# Nanobody substitutions at the surface of a DUF222 protein

The target was a DUF222 domain-containing protein from Mycolicibacterium.

Target sequence: MTVLHQPGCNTARPDWITGVAAKLALREGRHDSARDMEIMGWCRAAAMQFVDARIRAFVPLLVERIVSDRIRRERDRRR

Starting nanobody, numbered sequentially along the chain: QVQLQESGGGLVQAGGSLRLSCAASGSTSRINAMGWYRQAPGKEREFVAGISTGGFTHYADSVKGRFTISRDNDTVYLQMNSLKPEDTAVYYCAALEWPLRDPSNIKMYWGQGTQVTVSS

The predicted pose of the binder on its target:
Amino acid sequence: MTVLHQPGCNTARPDWITGVAAKLALREGRHDSARDMEIMGWCRAAAMQFVDARIRAFVPLLVERIVSDRIRRERDRRR
Amino acid sequence: QVQLQESGGGLVQAGGSLRLSCAASGSTSRINAMGWYRQAPGKEREFVAGISTGGFTHYADSVKGRFTISRDNDTVYLQMNSLKPEDTAVYYCAALEWPLRDPSNIKMYWGQGTQVTVSS
């Protein structure tokens, strides 16, 4: 299988948002591509809320907590 | 109010290991993430590693694969392996407090720091 080479794509993925979303999707365990995209959208939206330089390094963890809580609230609401 | 107490710093030869601890006390119920920063002489304080109450971790590229952050209730640990002279710094514990559904005013707490010195 041949993969097209892109400049700057020969190393680890620099987009922390994708990493957080993937871990949340795996933890939820649905294995559903539409759900994966929904979680990605929530992670992107949450990430846009943070502009404070003091906490910037923690933003991946902040996003995880916010989206994880949303996933939990949706599950609880459907019961 | 949250208080953070670091411990575990010291002098170690290059290639060695140290384990830092940070205990949080006080009103800790809204702490949602904790982590470590470090500051070498003449340099800006830089992020090292963080962990959320959900168990997610994030590392600076310079320490990935060598340092491991973990959490037990309100205590976080930083296992530092394969230490290098460039890891020499004061290491500060940090905690982030906010109401989970209202992240508009995140408060950051700092410890007093613990010295890590790596000699060749």

All structures and effects on binding were predicted computationally, and none was measured.

## The CDR1 and CDR2 face and neighboring CDR3 positions

The first variant combined G54->S in CDR2 with R101->L in CDR3 and was predicted to impair binding severely relative to the starting baseline. The G54 backbone had hydrogen-bonded to target R27, while R101 had formed a salt bridge with target D69, near the positive charges of target R72 and R73. Leucine could not keep that bridge, but the variant had no reliable pose, and neither substitution could be singled out.

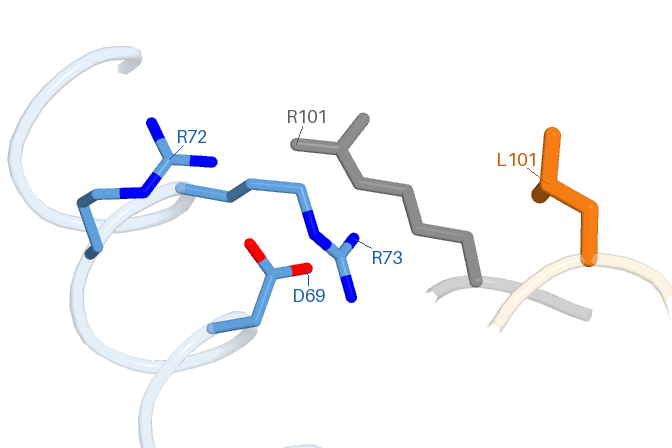
R101->L overlaid on the baseline pose, with the old side chain gray, the new one orange, and target D69, R72 and R73 blue. In every panel, a dashed line is a polar contact in that particular model; the description keeps to bonds found in a majority of the models.

Pairing G35->M in CDR1 with T53->E in CDR2 was computed to be strongly unfavorable. G35 had grazed target F58, and T53 had hydrogen-bonded to target R65. Glutamate could in principle pair with that arginine, whereas methionine may have lacked room, but the modelled complex was too uncertain to test either idea.

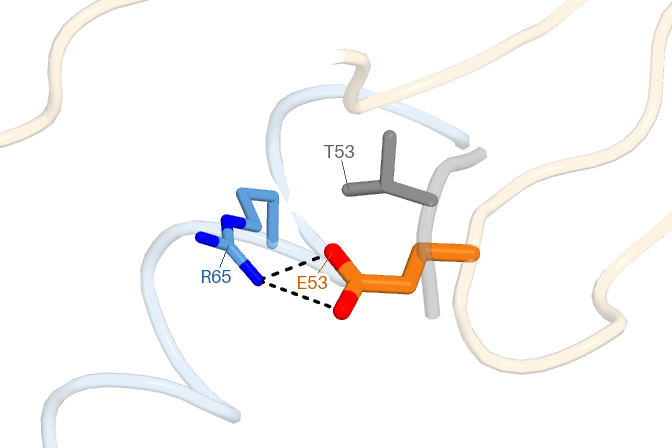
Binder substitution T53->E beside target R65.

Two CDR2 substitutions, F56->R and H58->F, were predicted to impair binding greatly. Binder F56 had rested against target K23, L24, R27 and E64, and binder H58 against target P60 and L61. No dependable pose emerged, although an arginine beside target K23 and R27 might have replaced aromatic packing with charge repulsion.

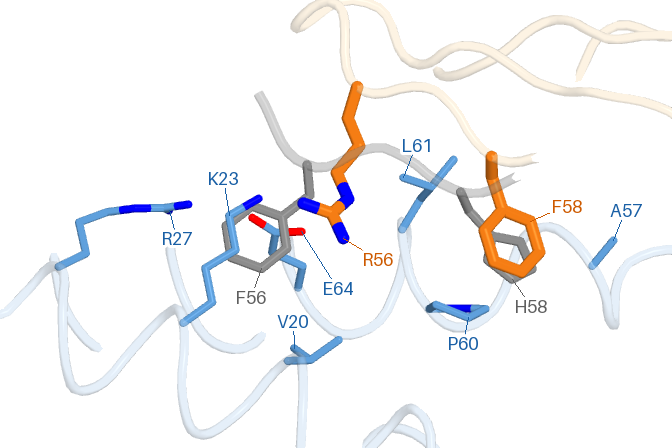
F56->R and H58->F among target residues including K23, R27, P60, L61 and E64.

A33->S with T53->R also produced a large predicted impairment. A33 had contacted target F58 and L61, and arginine at binder position 53 would have put a like charge near target R65. Because the binder could not be placed with confidence, the cause remained open.

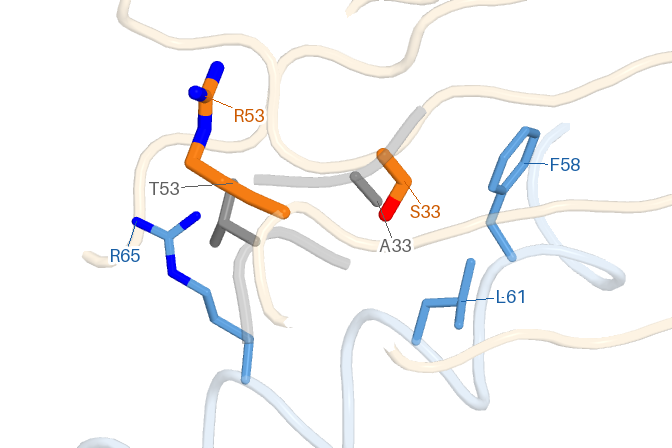
A33->S and T53->R with target F58, L61 and R65.

The combination of R30->S and H58->N was computed to be essentially neutral and was not retained. Binder position 30 made no persistent contact in either form. N58 exchanged the histidine's packing on target P60 and L61 for a hydrogen bond to the backbone of target A57, while binder M108 lost contact with target F58. The new bond may have offset the lost packing.

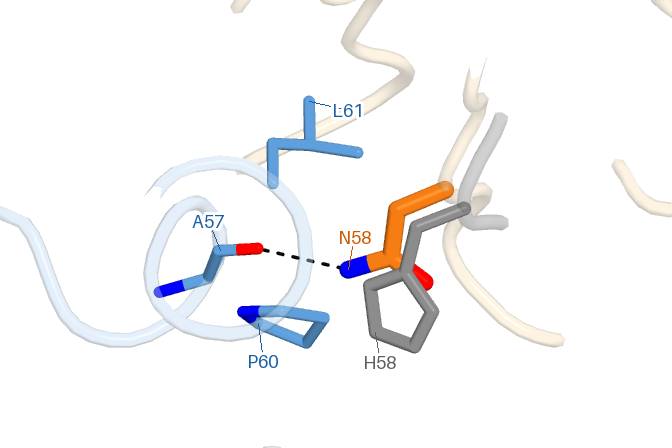
H58->N near target A57, P60 and L61.

Together, A33->S and the CDR3 substitution D102->R were predicted to impair binding. Unlike A33, which lay against target F58 and L61, D102 had no stable partner on the target. The variant gave no trustworthy pose, so contacts could not explain the result.

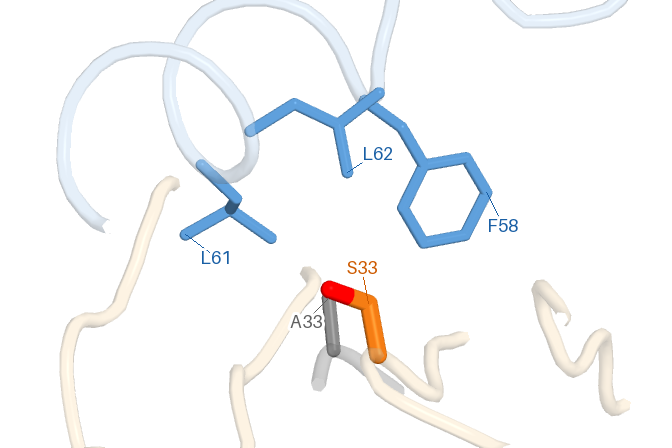
A33->S beside target F58, L61 and L62.

## The surroundings of target F58 and the loop periphery

N32->H in CDR1 with M108->L in CDR3 was computed to be favorable, and this variant became the baseline. Histidine only brushed target R65, as asparagine had. Where M108 had lain against target F58, L108 lay against target R54. The branched leucine may have suited the aliphatic part of that arginine, though its contribution was not isolated.

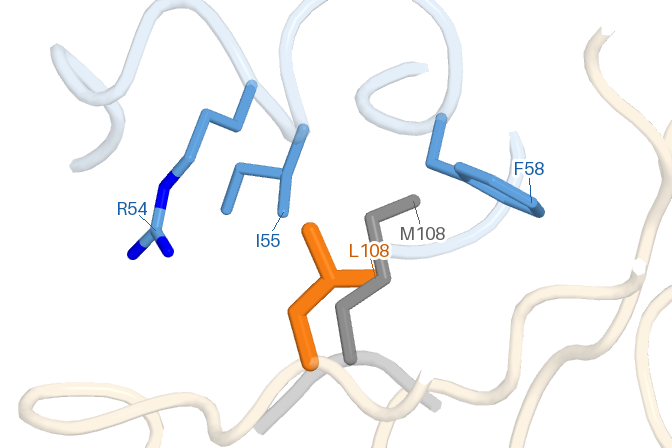
M108->L with target R54, I55 and F58.

A variant carrying R30->N, A33->S, P99->T and S104->R was predicted to improve binding, and all four substitutions were carried forward. S33 kept alanine's contact with target F58, while the other three positions had no lasting contact before or after. Elsewhere, binder H32 gained packing against target L62 and R65, and binder F56 against target L61. Binder Y37 lost a hydrogen bond to the target R54 backbone, and binder F47 and S52 lost packing on target F58 and L61, respectively. This redistribution may have underlain the gain, and serine at position 33 was evidently tolerable here.

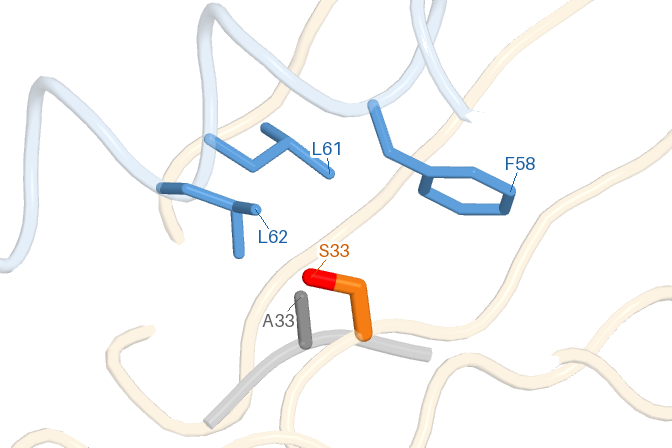
Binder A33->S shown with target F58, L61 and L62.

Introducing S33->D, G50->Q, L96->Q and L108->E was computed to be highly unfavorable. L96 had packed against target I55, F58 and L62, and L108 against target R54 and F58. S33 had also met target F58, while G50 had skimmed target L61. No credible pose was found, plausibly because charged and polar groups were costly to bury against this largely hydrophobic patch.

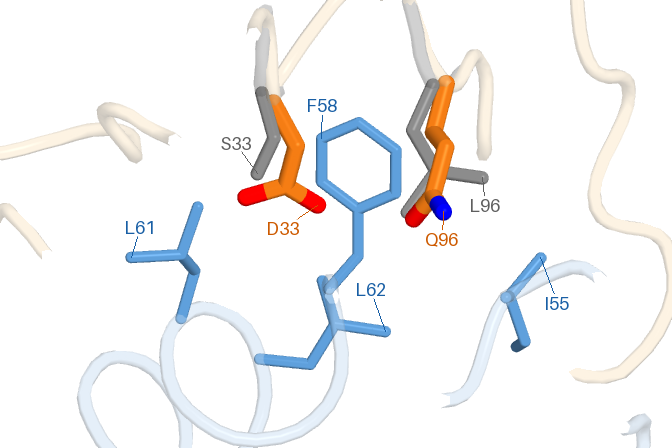
L96->Q and S33->D overlaid on the baseline pose, with target I55, F58, L61 and L62.

With G55->L in CDR2 and D102->H in CDR3, binding was predicted to improve, and both entered the baseline. Neither position consistently touched the target before or after, so the contacts did not explain the gain. An indirect effect on loop conformation was one possibility.

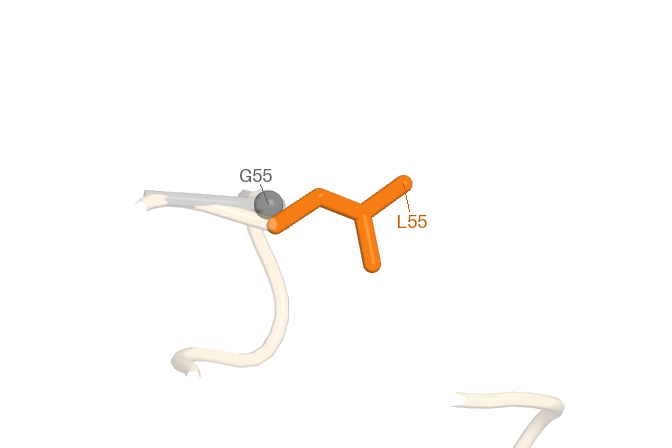
G55->L, with no target residue near enough to be drawn.

## The hydrophobic contacts of CDR2 and CDR3

The set S33->G, M34->L, F56->Y and T57->V was predicted to impair binding sharply. Binder F56 had spanned target V20, K23, L61 and E64, and S33 had rested on target F58. M34 and T57 had only marginal contact with target F58 and K23, respectively. The tyrosine hydroxyl may have fitted poorly, or glycine may have loosened CDR1, but the uncertain pose prevented attribution.

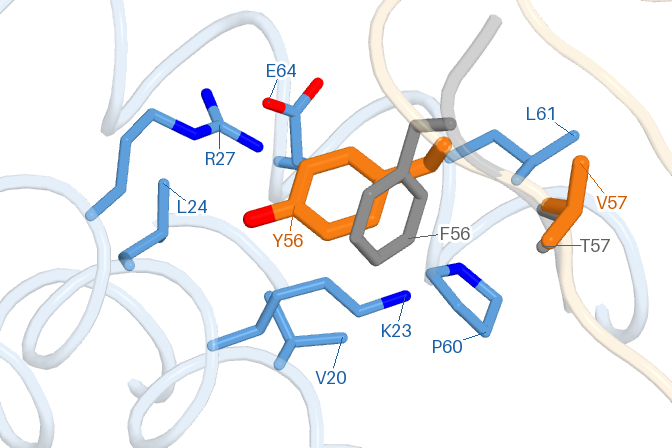
F56->Y and T57->V overlaid on the baseline pose, near target V20, K23, L61 and E64.

A variant with L100->S and L108->F was computed to be markedly unfavorable. L100 had lain along target R65, I66 and D69, whereas serine only hydrogen-bonded to D69. F108 retained contact with target F58 but lost target R54. In CDR2, F56 traded target V20 and L61 for L24 and R27, and the binder T57 backbone gained a hydrogen bond to target K23. The added polar contacts apparently did not compensate for the lost packing.

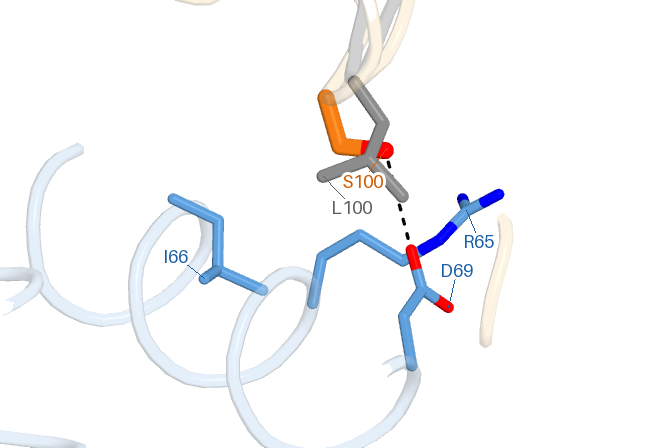
L100->S beside target R65, I66 and D69.

H32->L combined with F56->N brought a large predicted impairment. Binder position 32 switched from target L62 and R65 to L61, and N56 kept none of the phenylalanine's contacts. The pose shifted, and binder H58, A94 and L96 lost packing on target P60, F58 and I55, respectively. Binder Y37 and T53 gained hydrogen bonds to the target's R54 backbone and R65. Removing an aromatic anchor may have allowed the movement, although H32->L could also have contributed.

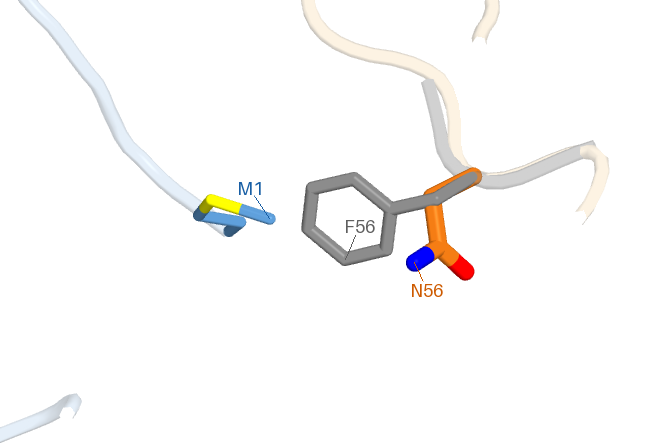
F56->N with target M1, the baseline binder overlaid on the variant's pose.

Within CDR3, L96->M and L108->G were computed to be strongly unfavorable. The two leucines had together covered target R54, I55, F58 and L62. The variant could not be positioned reliably, but removing one side chain and making the other more flexible probably eroded that coverage.

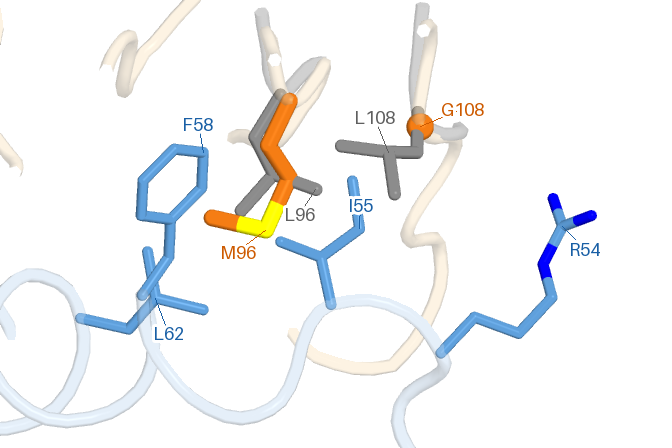
L96->M and L108->G with target R54, I55, F58 and L62.

## The CDR2 flanks near target K23 and L61

G50->S with T57->Y was predicted to impair binding. Glycine's glancing contact with target L61 gave way to serine packing on target F58. Tyrosine only brushed target K23, as threonine had, along with target L61, and binder H32 gained packing on that leucine. These added contacts did not account for the decline.

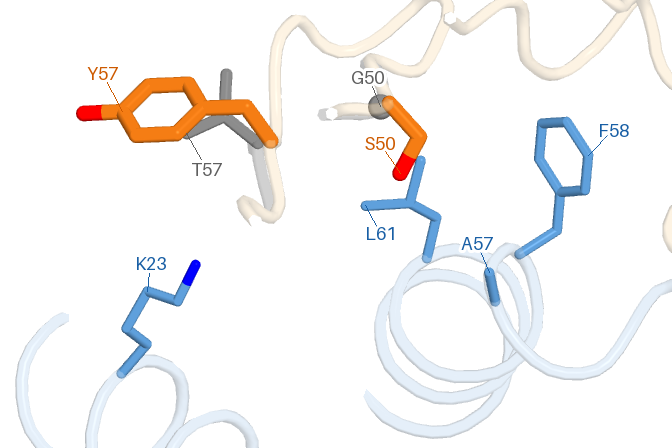
G50->S and T57->Y near target K23, A57, F58 and L61.

The pair I51->L and T57->D was computed to be unfavorable. Binder position 51 still scarcely reached target L61, while D57 formed a salt bridge with target K23 and binder H32 again gained contact with target L61. The bridge may have been outweighed by the cost of desolvating aspartate or of replacing two β-branched residues that supported CDR2.

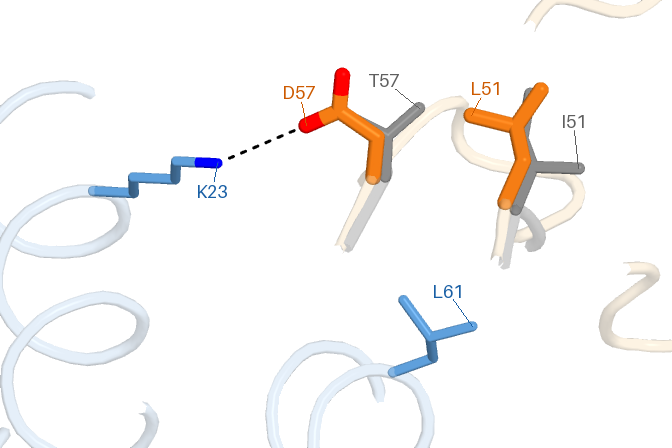
T57->D and I51->L with target K23 and L61.

## The interface as a whole

The best design carried R30->N, N32->H, A33->S, G55->L, P99->T, D102->H, S104->R and M108->L. It was predicted to bind far better than the starting nanobody, with moderate confidence in the modelled interface.

Its sequence was: QVQLQESGGGLVQAGGSLRLSCAASGSTSNIHSMGWYRQAPGKEREFVAGISTGLFTHYADSVKGRFTISRDNDTVYLQMNSLKPEDTAVYYCAALEWTLRHPRNIKLYWGQGTQVTVSS

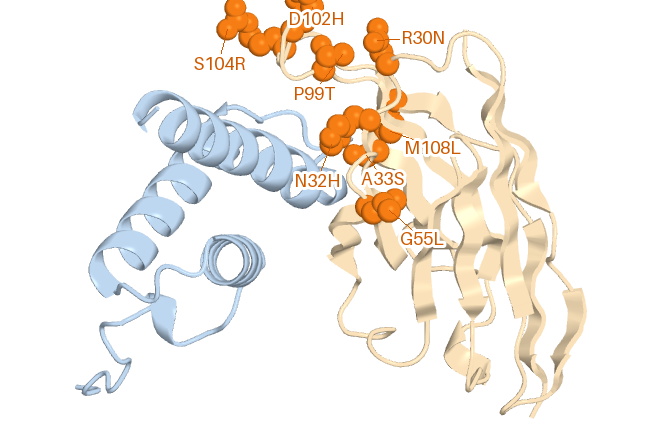
The whole final complex, with the target pale blue, the binder pale orange and side chains differing from the start as orange spheres.

The predictions favored hydrophobic coverage of target I55, F58, L61, L62 and I66. Binder L96, W98, L100, I106 and L108 supplied much of it from CDR3, while framework Y37 and F47 added aromatic packing around target A57. In CDR2, the favored design kept phenylalanine at 56 and histidine at 58, although a variant with N58 was neutral. In CDR1, it placed H32 against target L62 and R65, and a small side chain at 33 against target F58.

Because substitutions always came in groups, these positional preferences remained inferences. The predictions argued against charged binder residues facing target F58, against shrinking binder F56, L100 or L108, and against trading broad packing for isolated polar contacts. They favored keeping the aromatic and aliphatic core while varying the loop positions around it.